# Design review: a nanobody against bacterial glutaredoxin

Target, bacterial glutaredoxin: MKKVTIYSRTGCHLCEIAIDKVKSVKNEFNFDLQIKLIDNSLDLEKEYGEQVPVIMIDDKVHDYWRVDLERFIEAIKS

Starting nanobody, numbered sequentially rather than by an antibody scheme: EVQLVESGGGLVQPGRSLTLSCAASGFTVSDAYMGWYRQAPGKQRELVAAIDDKEIYYADSVKGRFTISRDNAKNSIYLQMNSLRPEDTALYYCAAFVYSTTGFYWGQGTQVTVSS

Predicted complex (target, then binder):
Amino acid sequence: MKKVTIYSRTGCHLCEIAIDKVKSVKNEFNFDLQIKLIDNSLDLEKEYGEQVPVIMIDDKVHDYWRVDLERFIEAIKS
Amino acid sequence: EVQLVESGGGLVQPGRSLTLSCAASGFTVSDAYMGWYRQAPGKQRELVAAIDDKEIYYADSVKGRFTISRDNAKNSIYLQMNSLRPEDTALYYCAAFVYSTTGFYWGQGTQVTVSS
Repeated sequence: MKKVTIYSRTGCHLCEIAIDKVKSVKNEFNFDLQIKLIDNSLDLEKEYGEQVPVIMIDDKVHDYWRVDLERFIEAIKS
Repeated sequence: EVQLVESGGGLVQPGRSLTLSCAASGFTVSDAYMGWYRQAPGKQRELVAAIDDKEIYYADSVKGRFTISRDNAKNSIYLQMNSLRPEDTALYYCAAFVYSTTGFYWGQGTQVTVSS
């Protein structure tokens, strides 16, 4: 079972779009989804704060800025 | 080795135009989601425009004034900046997310200053 993590920030419109896209396929595809806000972590802000949303699959970077659903589904199924 | 080299920055008066260029090496621009960030003094870098085969993104602050484009033959992207305002003053960075390596790369930046 793949683990999907989305690093996000409060008030981030691109993050909301990416989260909505990933949620839209969760009923059809089996994966664990965790959304992590970076707002209160200096380390996460430093690492990802200029690049959110950051989409991770099994702790490896999959996408920045948005989700390409075709590419995401392909990575989940592999 | 992946490299991104920006050019085209300068000092311009409000209302004028500039074109920024970013030449990529070490990957083909068609294998990447590429974009332009800007960093004004004392602020975080913000993504202002991005492009790949499927879509183009613009930040609200630049919609209608800036146009991003890509030239696969020159392995480059461009940012046409029209109707420039003092608040567009920033260091502009080219950035790339390369799909095959999942690497994120930054250029060194080119300065745009909009001032009377």

All structures, and every judgment that binding rises, falls or holds, are computed rather than measured.

## 1. Y99F + F104M

Predicted affinity for Y99F + F104M is severely compromised, so the starting design remains the current lead. In the lead's CDR3, Tyr99 hydrogen-bonds to target Arg66, and Phe104 lies against target Gln51, Tyr64 and Trp65. The mutant has no reliable bound position, which could reflect the missing hydroxyl, the missing ring or both.

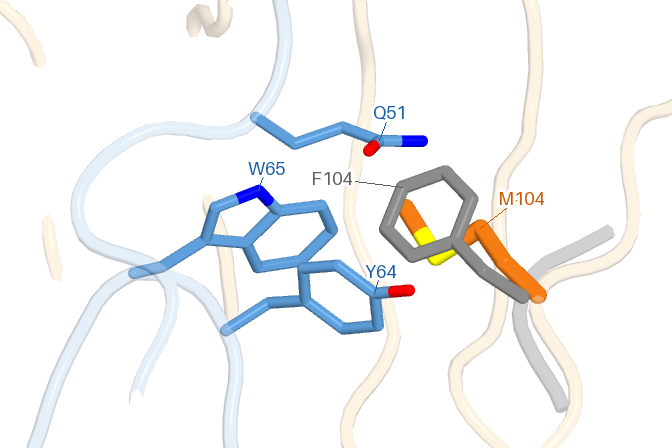
F104M beside target Gln51, Tyr64 and Trp65, with the old side chain gray, the new one orange and the target's residues blue. The close-ups each come from a single predicted structure, whose polar contacts are dashed; the description keeps to bonds found in a majority of the models.

## 2. G35M + F104I

With G35M + F104I, the binder's predicted hold on the target is far weaker. Binder Gly35 in CDR1 only grazes target Trp65, and there may be no room for methionine, while isoleucine gives up the flat face of binder Phe104. No dependable pose emerges to distinguish these effects.

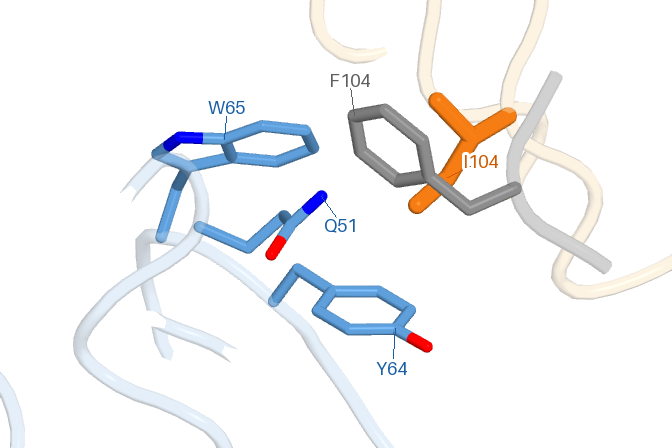
F104I with target Gln51, Tyr64 and Trp65.

## 3. Y99W + T102I

Computed binding after Y99W + T102I is worse than that of the current lead. Binder Trp99 rests on target Arg71 but lacks the hydrogen bond to target Arg66; position 102 still only brushes target Val61. Binder Glu55 switches its salt bridge from target Arg66 to Lys21, and binder Lys54 stops packing against target Asp68. The larger ring apparently does not repay these losses.

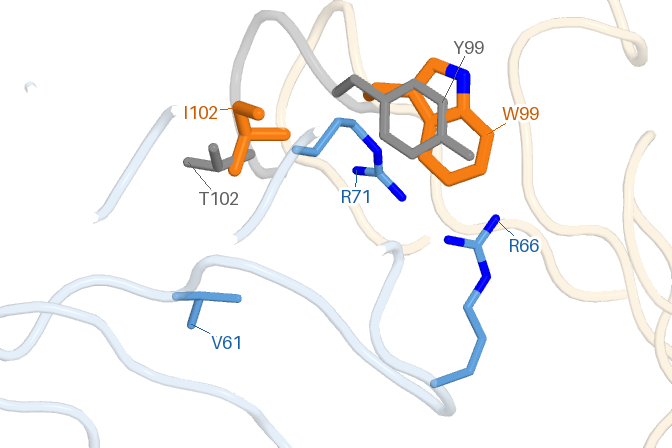
Y99W + T102I with target Val61, Arg66 and Arg71.

## 4. F97M

The F97M mutant is dropped, as it is predicted to bind worse. Methionine at this CDR3 position touches the same target strand residues as phenylalanine, Asp63 and Tyr64, so the contacts alone do not explain the result. A rigid ring may cover the strand better than a flexible chain.

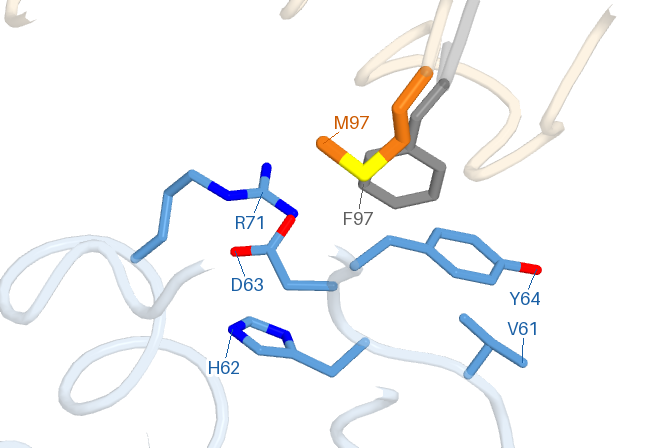
F97M beside target Val61 to Tyr64 and Arg71.

## 5. Y33V + F104I

When Y33V + F104I is modeled, the complex is destabilized. Both smaller side chains keep their partners: binder Val33 in CDR1 meets target Trp65 and Arg66, and binder Ile104 meets target Gln51, Tyr64 and Trp65. Contacts appear at target Leu14 and Lys21, but binder Ala50 leaves target Trp65 and binder Glu55 leaves target Arg66. Looser packing around the tryptophan is a plausible cause.

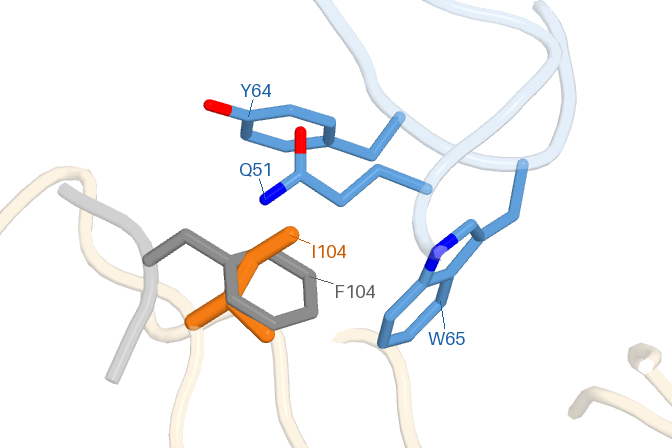
F104I among target Gln51, Tyr64 and Trp65.

## 6. A95Y + F104H

Expected affinity for A95Y + F104H is sharply reduced, and the binder's placement becomes uncertain. Binder Ala95 and Phe104 both touch target Trp65 in the current lead. Tyrosine may overfill the alanine's space, while histidine offers a smaller, more polar ring than phenylalanine.

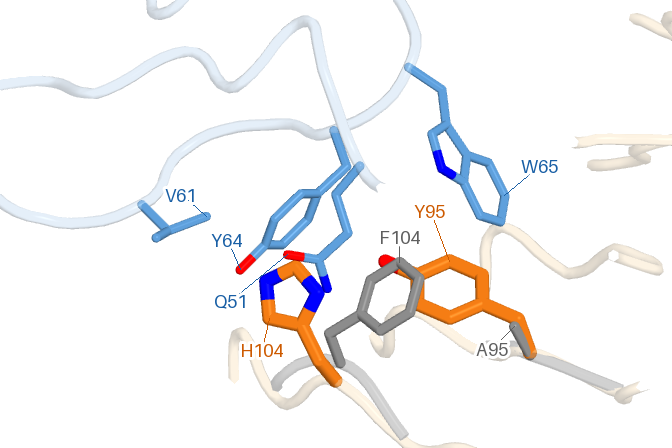
A95Y + F104H laid onto the current lead's pose, with target Gln51, Val61, Tyr64 and Trp65.

## 7. F97N

In the F97N mutant, the modeled hold on the target is weaker, with no trustworthy pose. Short, polar asparagine probably cannot replace the broad surface that binder Phe97 presents to target Asp63 and Tyr64.

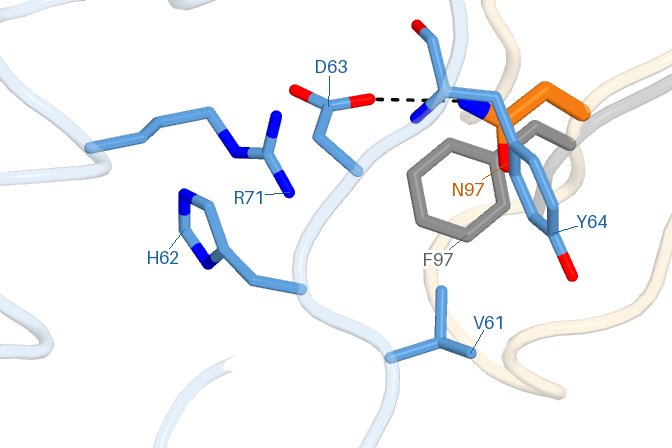
F97N beside target Val61 to Tyr64 and Arg71.

## 8. Y99E

Predicted binding after Y99E is far worse than the current lead's. Glutamate might seem a natural partner for target Arg66, to which binder Tyr99 hydrogen-bonds, but no convincing complex forms. Opposite charge appears to be no substitute for tyrosine's reach and ring.

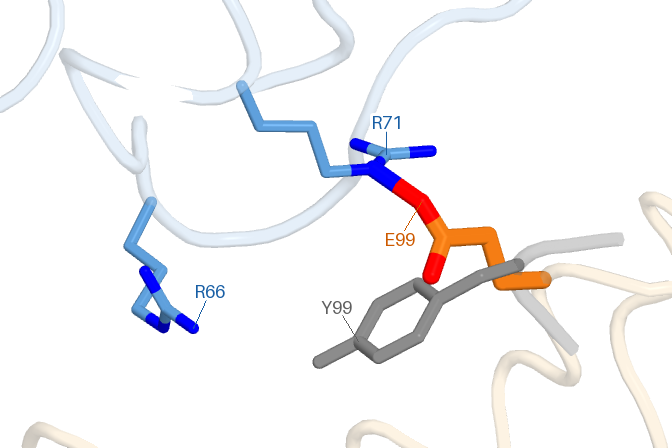
Y99E with target Arg66 and Arg71.

## 9. Y57N

The Y57N mutant is set aside for poorer predicted binding. Binder Tyr57 in CDR2 covers Leu14 on a target helix, a nonpolar contact that asparagine would likely make poorly. The mutant's own contacts are too uncertain to read.

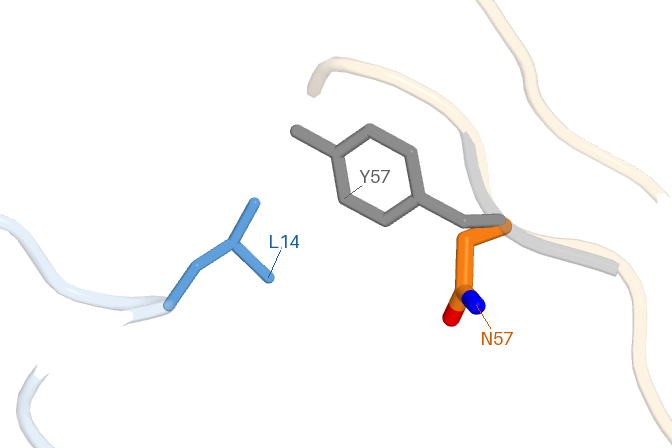
Y57N laid onto the current lead's pose, with target Leu14.

## 10. Y33L + I56T

Modeling Y33L + I56T gives a greatly stabilized complex, and this mutant becomes the current lead. Binder Leu33 keeps tyrosine's contacts with target Trp65 and Arg66, while position 56 has no lasting target contact before or after. Binder Phe97 gains target Val61, and binder Tyr99 gains target Arg71.

The improvement comes although binder Glu55 loses its salt bridge to target Arg66 and binder Asp52 nears the like-charged target Asp68. Leucine may let CDR3 settle closer, but neither mutation is tested alone.

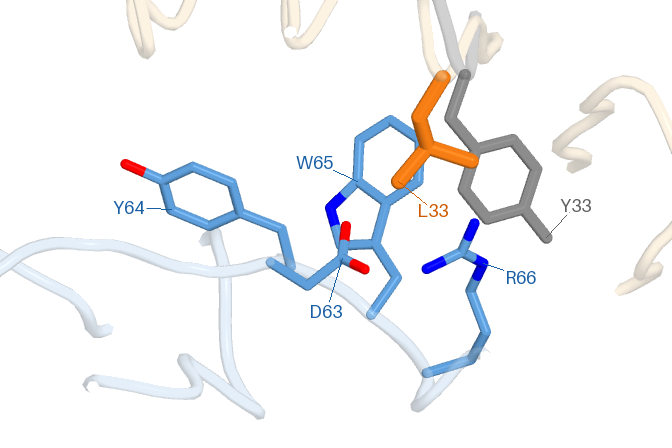
Y33L with target Asp63, Tyr64, Trp65 and Arg66.

## 11. F97S

Predicted affinity for F97S falls steeply. In the current lead, binder Phe97 spans the target strand from Val61 to Tyr64. Serine is presumably too small to cover that stretch, and the mutant finds no well-defined position.

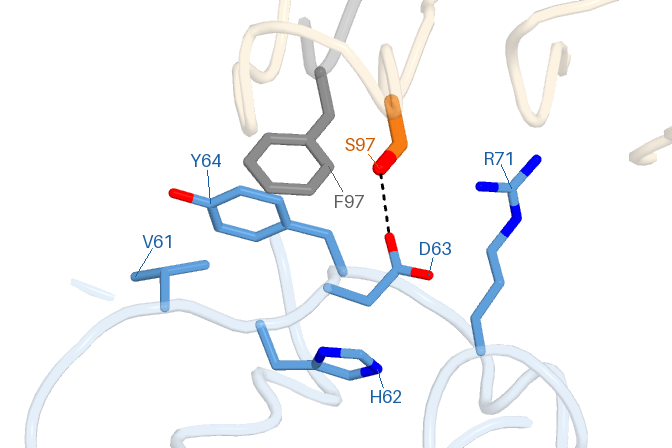
F97S beside target Val61 to Tyr64 and Arg71.

## 12. K54H + Y99S

With K54H + Y99S, the computed grip on the target is much weaker. Binder Lys54 forms salt bridges with target Asp68 and Glu70, which the largely neutral histidine trades for a hydrogen bond to target Arg71. Binder Ser99 loses tyrosine's contacts with target Arg66 and Arg71, and binder Tyr57 shifts from target Leu14 to Arg66. Either mutation could be costly.

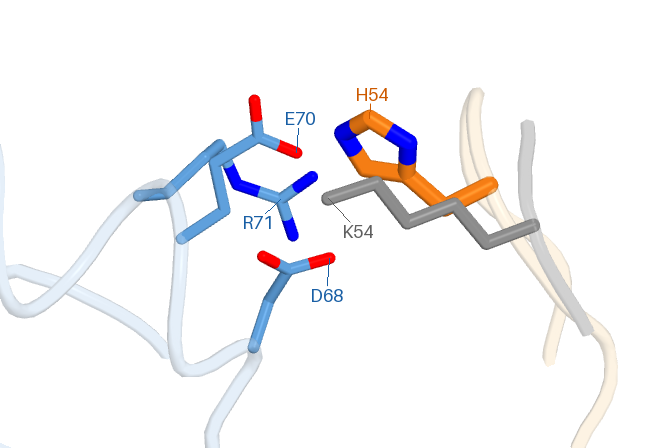
K54H with target Asp68, Glu70 and Arg71.

## 13. L33I + T102S

Binding after L33I + T102S is predicted to be better than the current lead's, and both mutations are carried forward. Binder Ile33 still meets target Trp65 and Arg66, while Ser102 gives up a glancing contact with target Val61. Binder Tyr37 adds packing against target Glu50, and binder Tyr57 against target Arg66. Isoleucine's branching may improve the fit, though serine could also contribute.

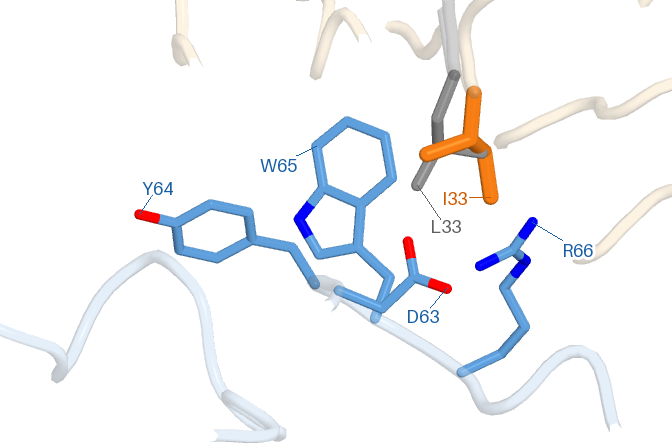
L33I with target Asp63, Tyr64, Trp65 and Arg66.

## 14. E55R

The E55R mutant is dropped, with weaker binding expected. Binder Glu55 in CDR2 lies just within reach of target Lys21. Arginine puts a positive charge near that lysine, so repulsion is the likely penalty.

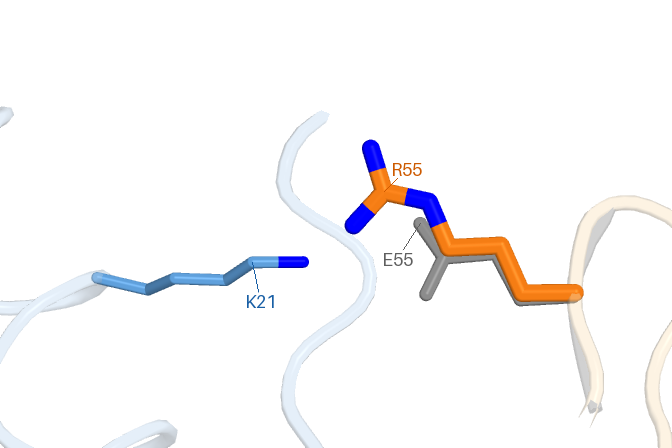
E55R with target Lys21.

## 15. K54G + Y57R

When K54G + Y57R is modeled, the complex is strongly destabilized and its geometry is unreliable. Glycine cannot make binder Lys54's salt bridges to target Asp68 and Glu70. Arginine is probably also a poor replacement for binder Tyr57, whose target partners are nonpolar Leu14 and positive Arg66.

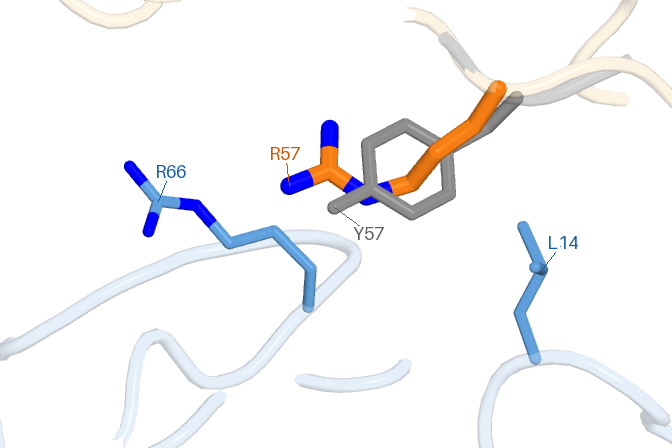
Y57R with target Leu14 and Arg66.

## 16. Y99L + S102G

Computed affinity for Y99L + S102G is badly compromised. Binder Leu99 cannot hydrogen-bond to target Arg66 and only skims target Asp63 and Arg71. Binder Phe97 loses target Val61, and binder Arg45 loses its backbone hydrogen bond to target Glu50. Position 102 stays out of steady contact, although glycine could loosen CDR3.

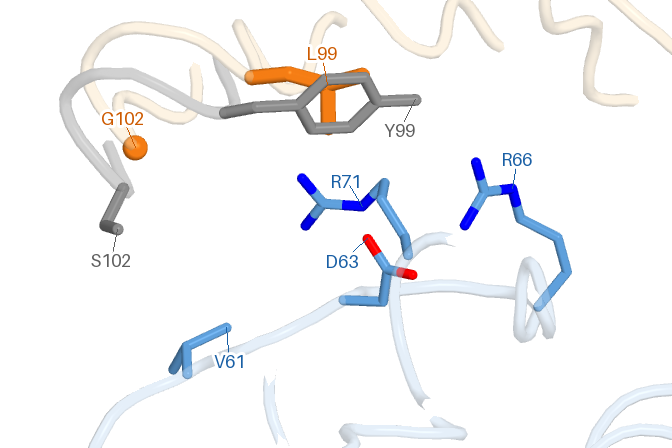
Y99L + S102G with target Val61, Asp63, Arg66 and Arg71.

## 17. F97M + Y99F

In the F97M + Y99F mutant, the predicted hold is far weaker. Binder Met97 keeps target Asp63 and Tyr64 but loses Val61 and His62. Binder Phe99 stays on target Arg71 without bonding to Arg66, and binder Arg45 again loses its backbone bond. F97M alone costs less in an earlier background, which suggests that the tyrosine hydroxyl also matters.

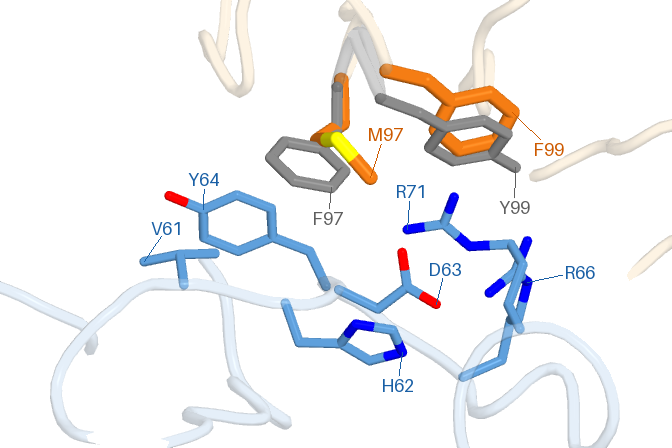
F97M + Y99F with target Val61 to Tyr64, Arg66 and Arg71.

## 18. G35W + F104W

The G35W + F104W mutant is discarded, as it is predicted to bind far worse. Binder Gly35 and Phe104 both border target Trp65, and two added indole rings probably crowd it. Without a credible pose, any clash remains conjecture.

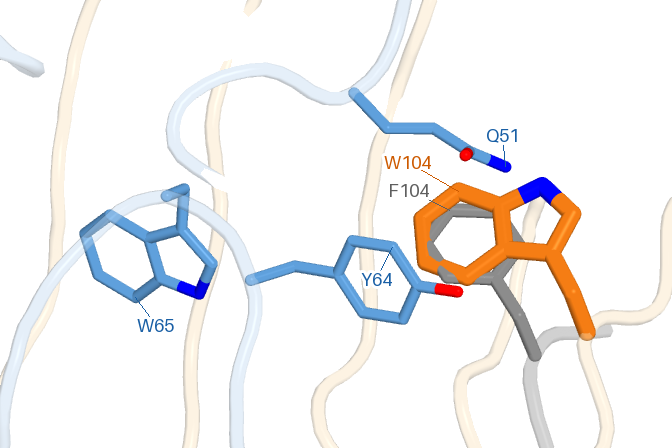
F104W with target Gln51, Tyr64 and Trp65.

## 19. A50F

When A50F is modeled, the complex is stabilized, making this mutant the current lead. Binder Ala50 in CDR2 touches only target Trp65, whereas phenylalanine also reaches target Leu14 and Arg66. The ring seems to fill spare room, outweighing the loss of binder Arg45's backbone bond to target Glu50 and binder Tyr57's contact with target Arg66.

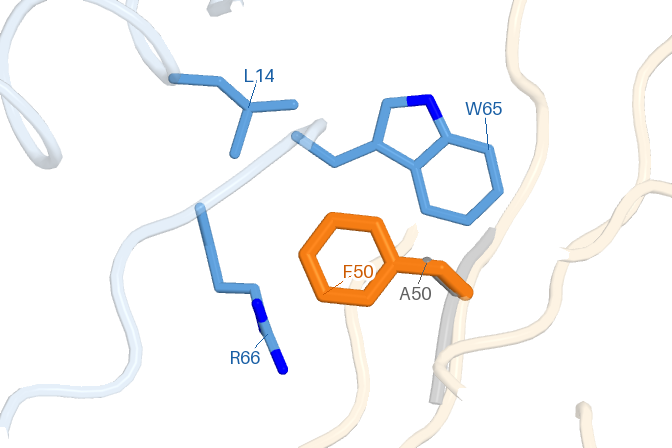
A50F with target Leu14, Trp65 and Arg66.

## What the predictions favor

The best design carries Y33I + A50F + I56T + T102S. It has a confidently modeled interface and is predicted to bind far better than the start.

Final sequence: EVQLVESGGGLVQPGRSLTLSCAASGFTVSDAIMGWYRQAPGKQRELVAFIDDKETYYADSVKGRFTISRDNAKNSIYLQMNSLRPEDTALYYCAAFVYSTSGFYWGQGTQVTVSS

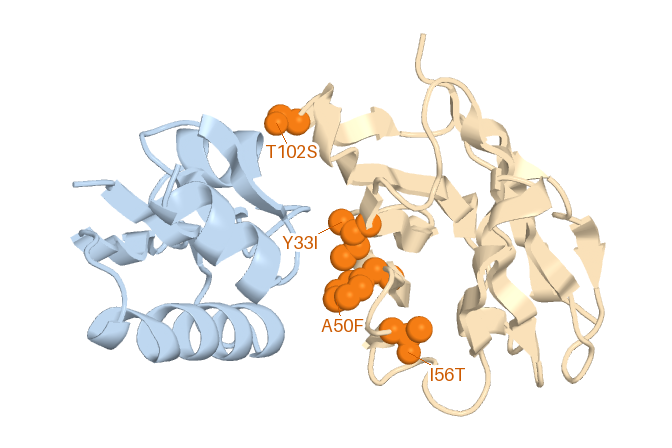
The final complex, with the target pale blue, the binder pale orange and side chains that differ from the start as orange spheres.

The predictions favor a fitted, largely hydrophobic pocket around target Trp65, built from binder Ile33, Tyr37, Leu47, Phe50, Ala95 and Phe104. Position 50 benefits from an aromatic ring, and position 33 does well with leucine or isoleucine, each tested alongside another mutation. They also favor binder Phe97 across the target strand, Tyr57 against target Leu14, and Tyr99, whose ring and hydroxyl suit target Arg71 and Arg66.

Around this core, the favored design pairs binder Lys54 with target Asp68 and Glu70. Binder Arg45 and Asp52 pair with target Glu50 and Arg66 respectively, though no mutant tests them.

The binder changes to avoid are nonaromatic residues at 57 or 97, replacement of Tyr99, and positive charge at 55. Bulk at 35 or 95 and replacement of Lys54 or Phe104 also look unfavorable, but that evidence comes only from double mutants.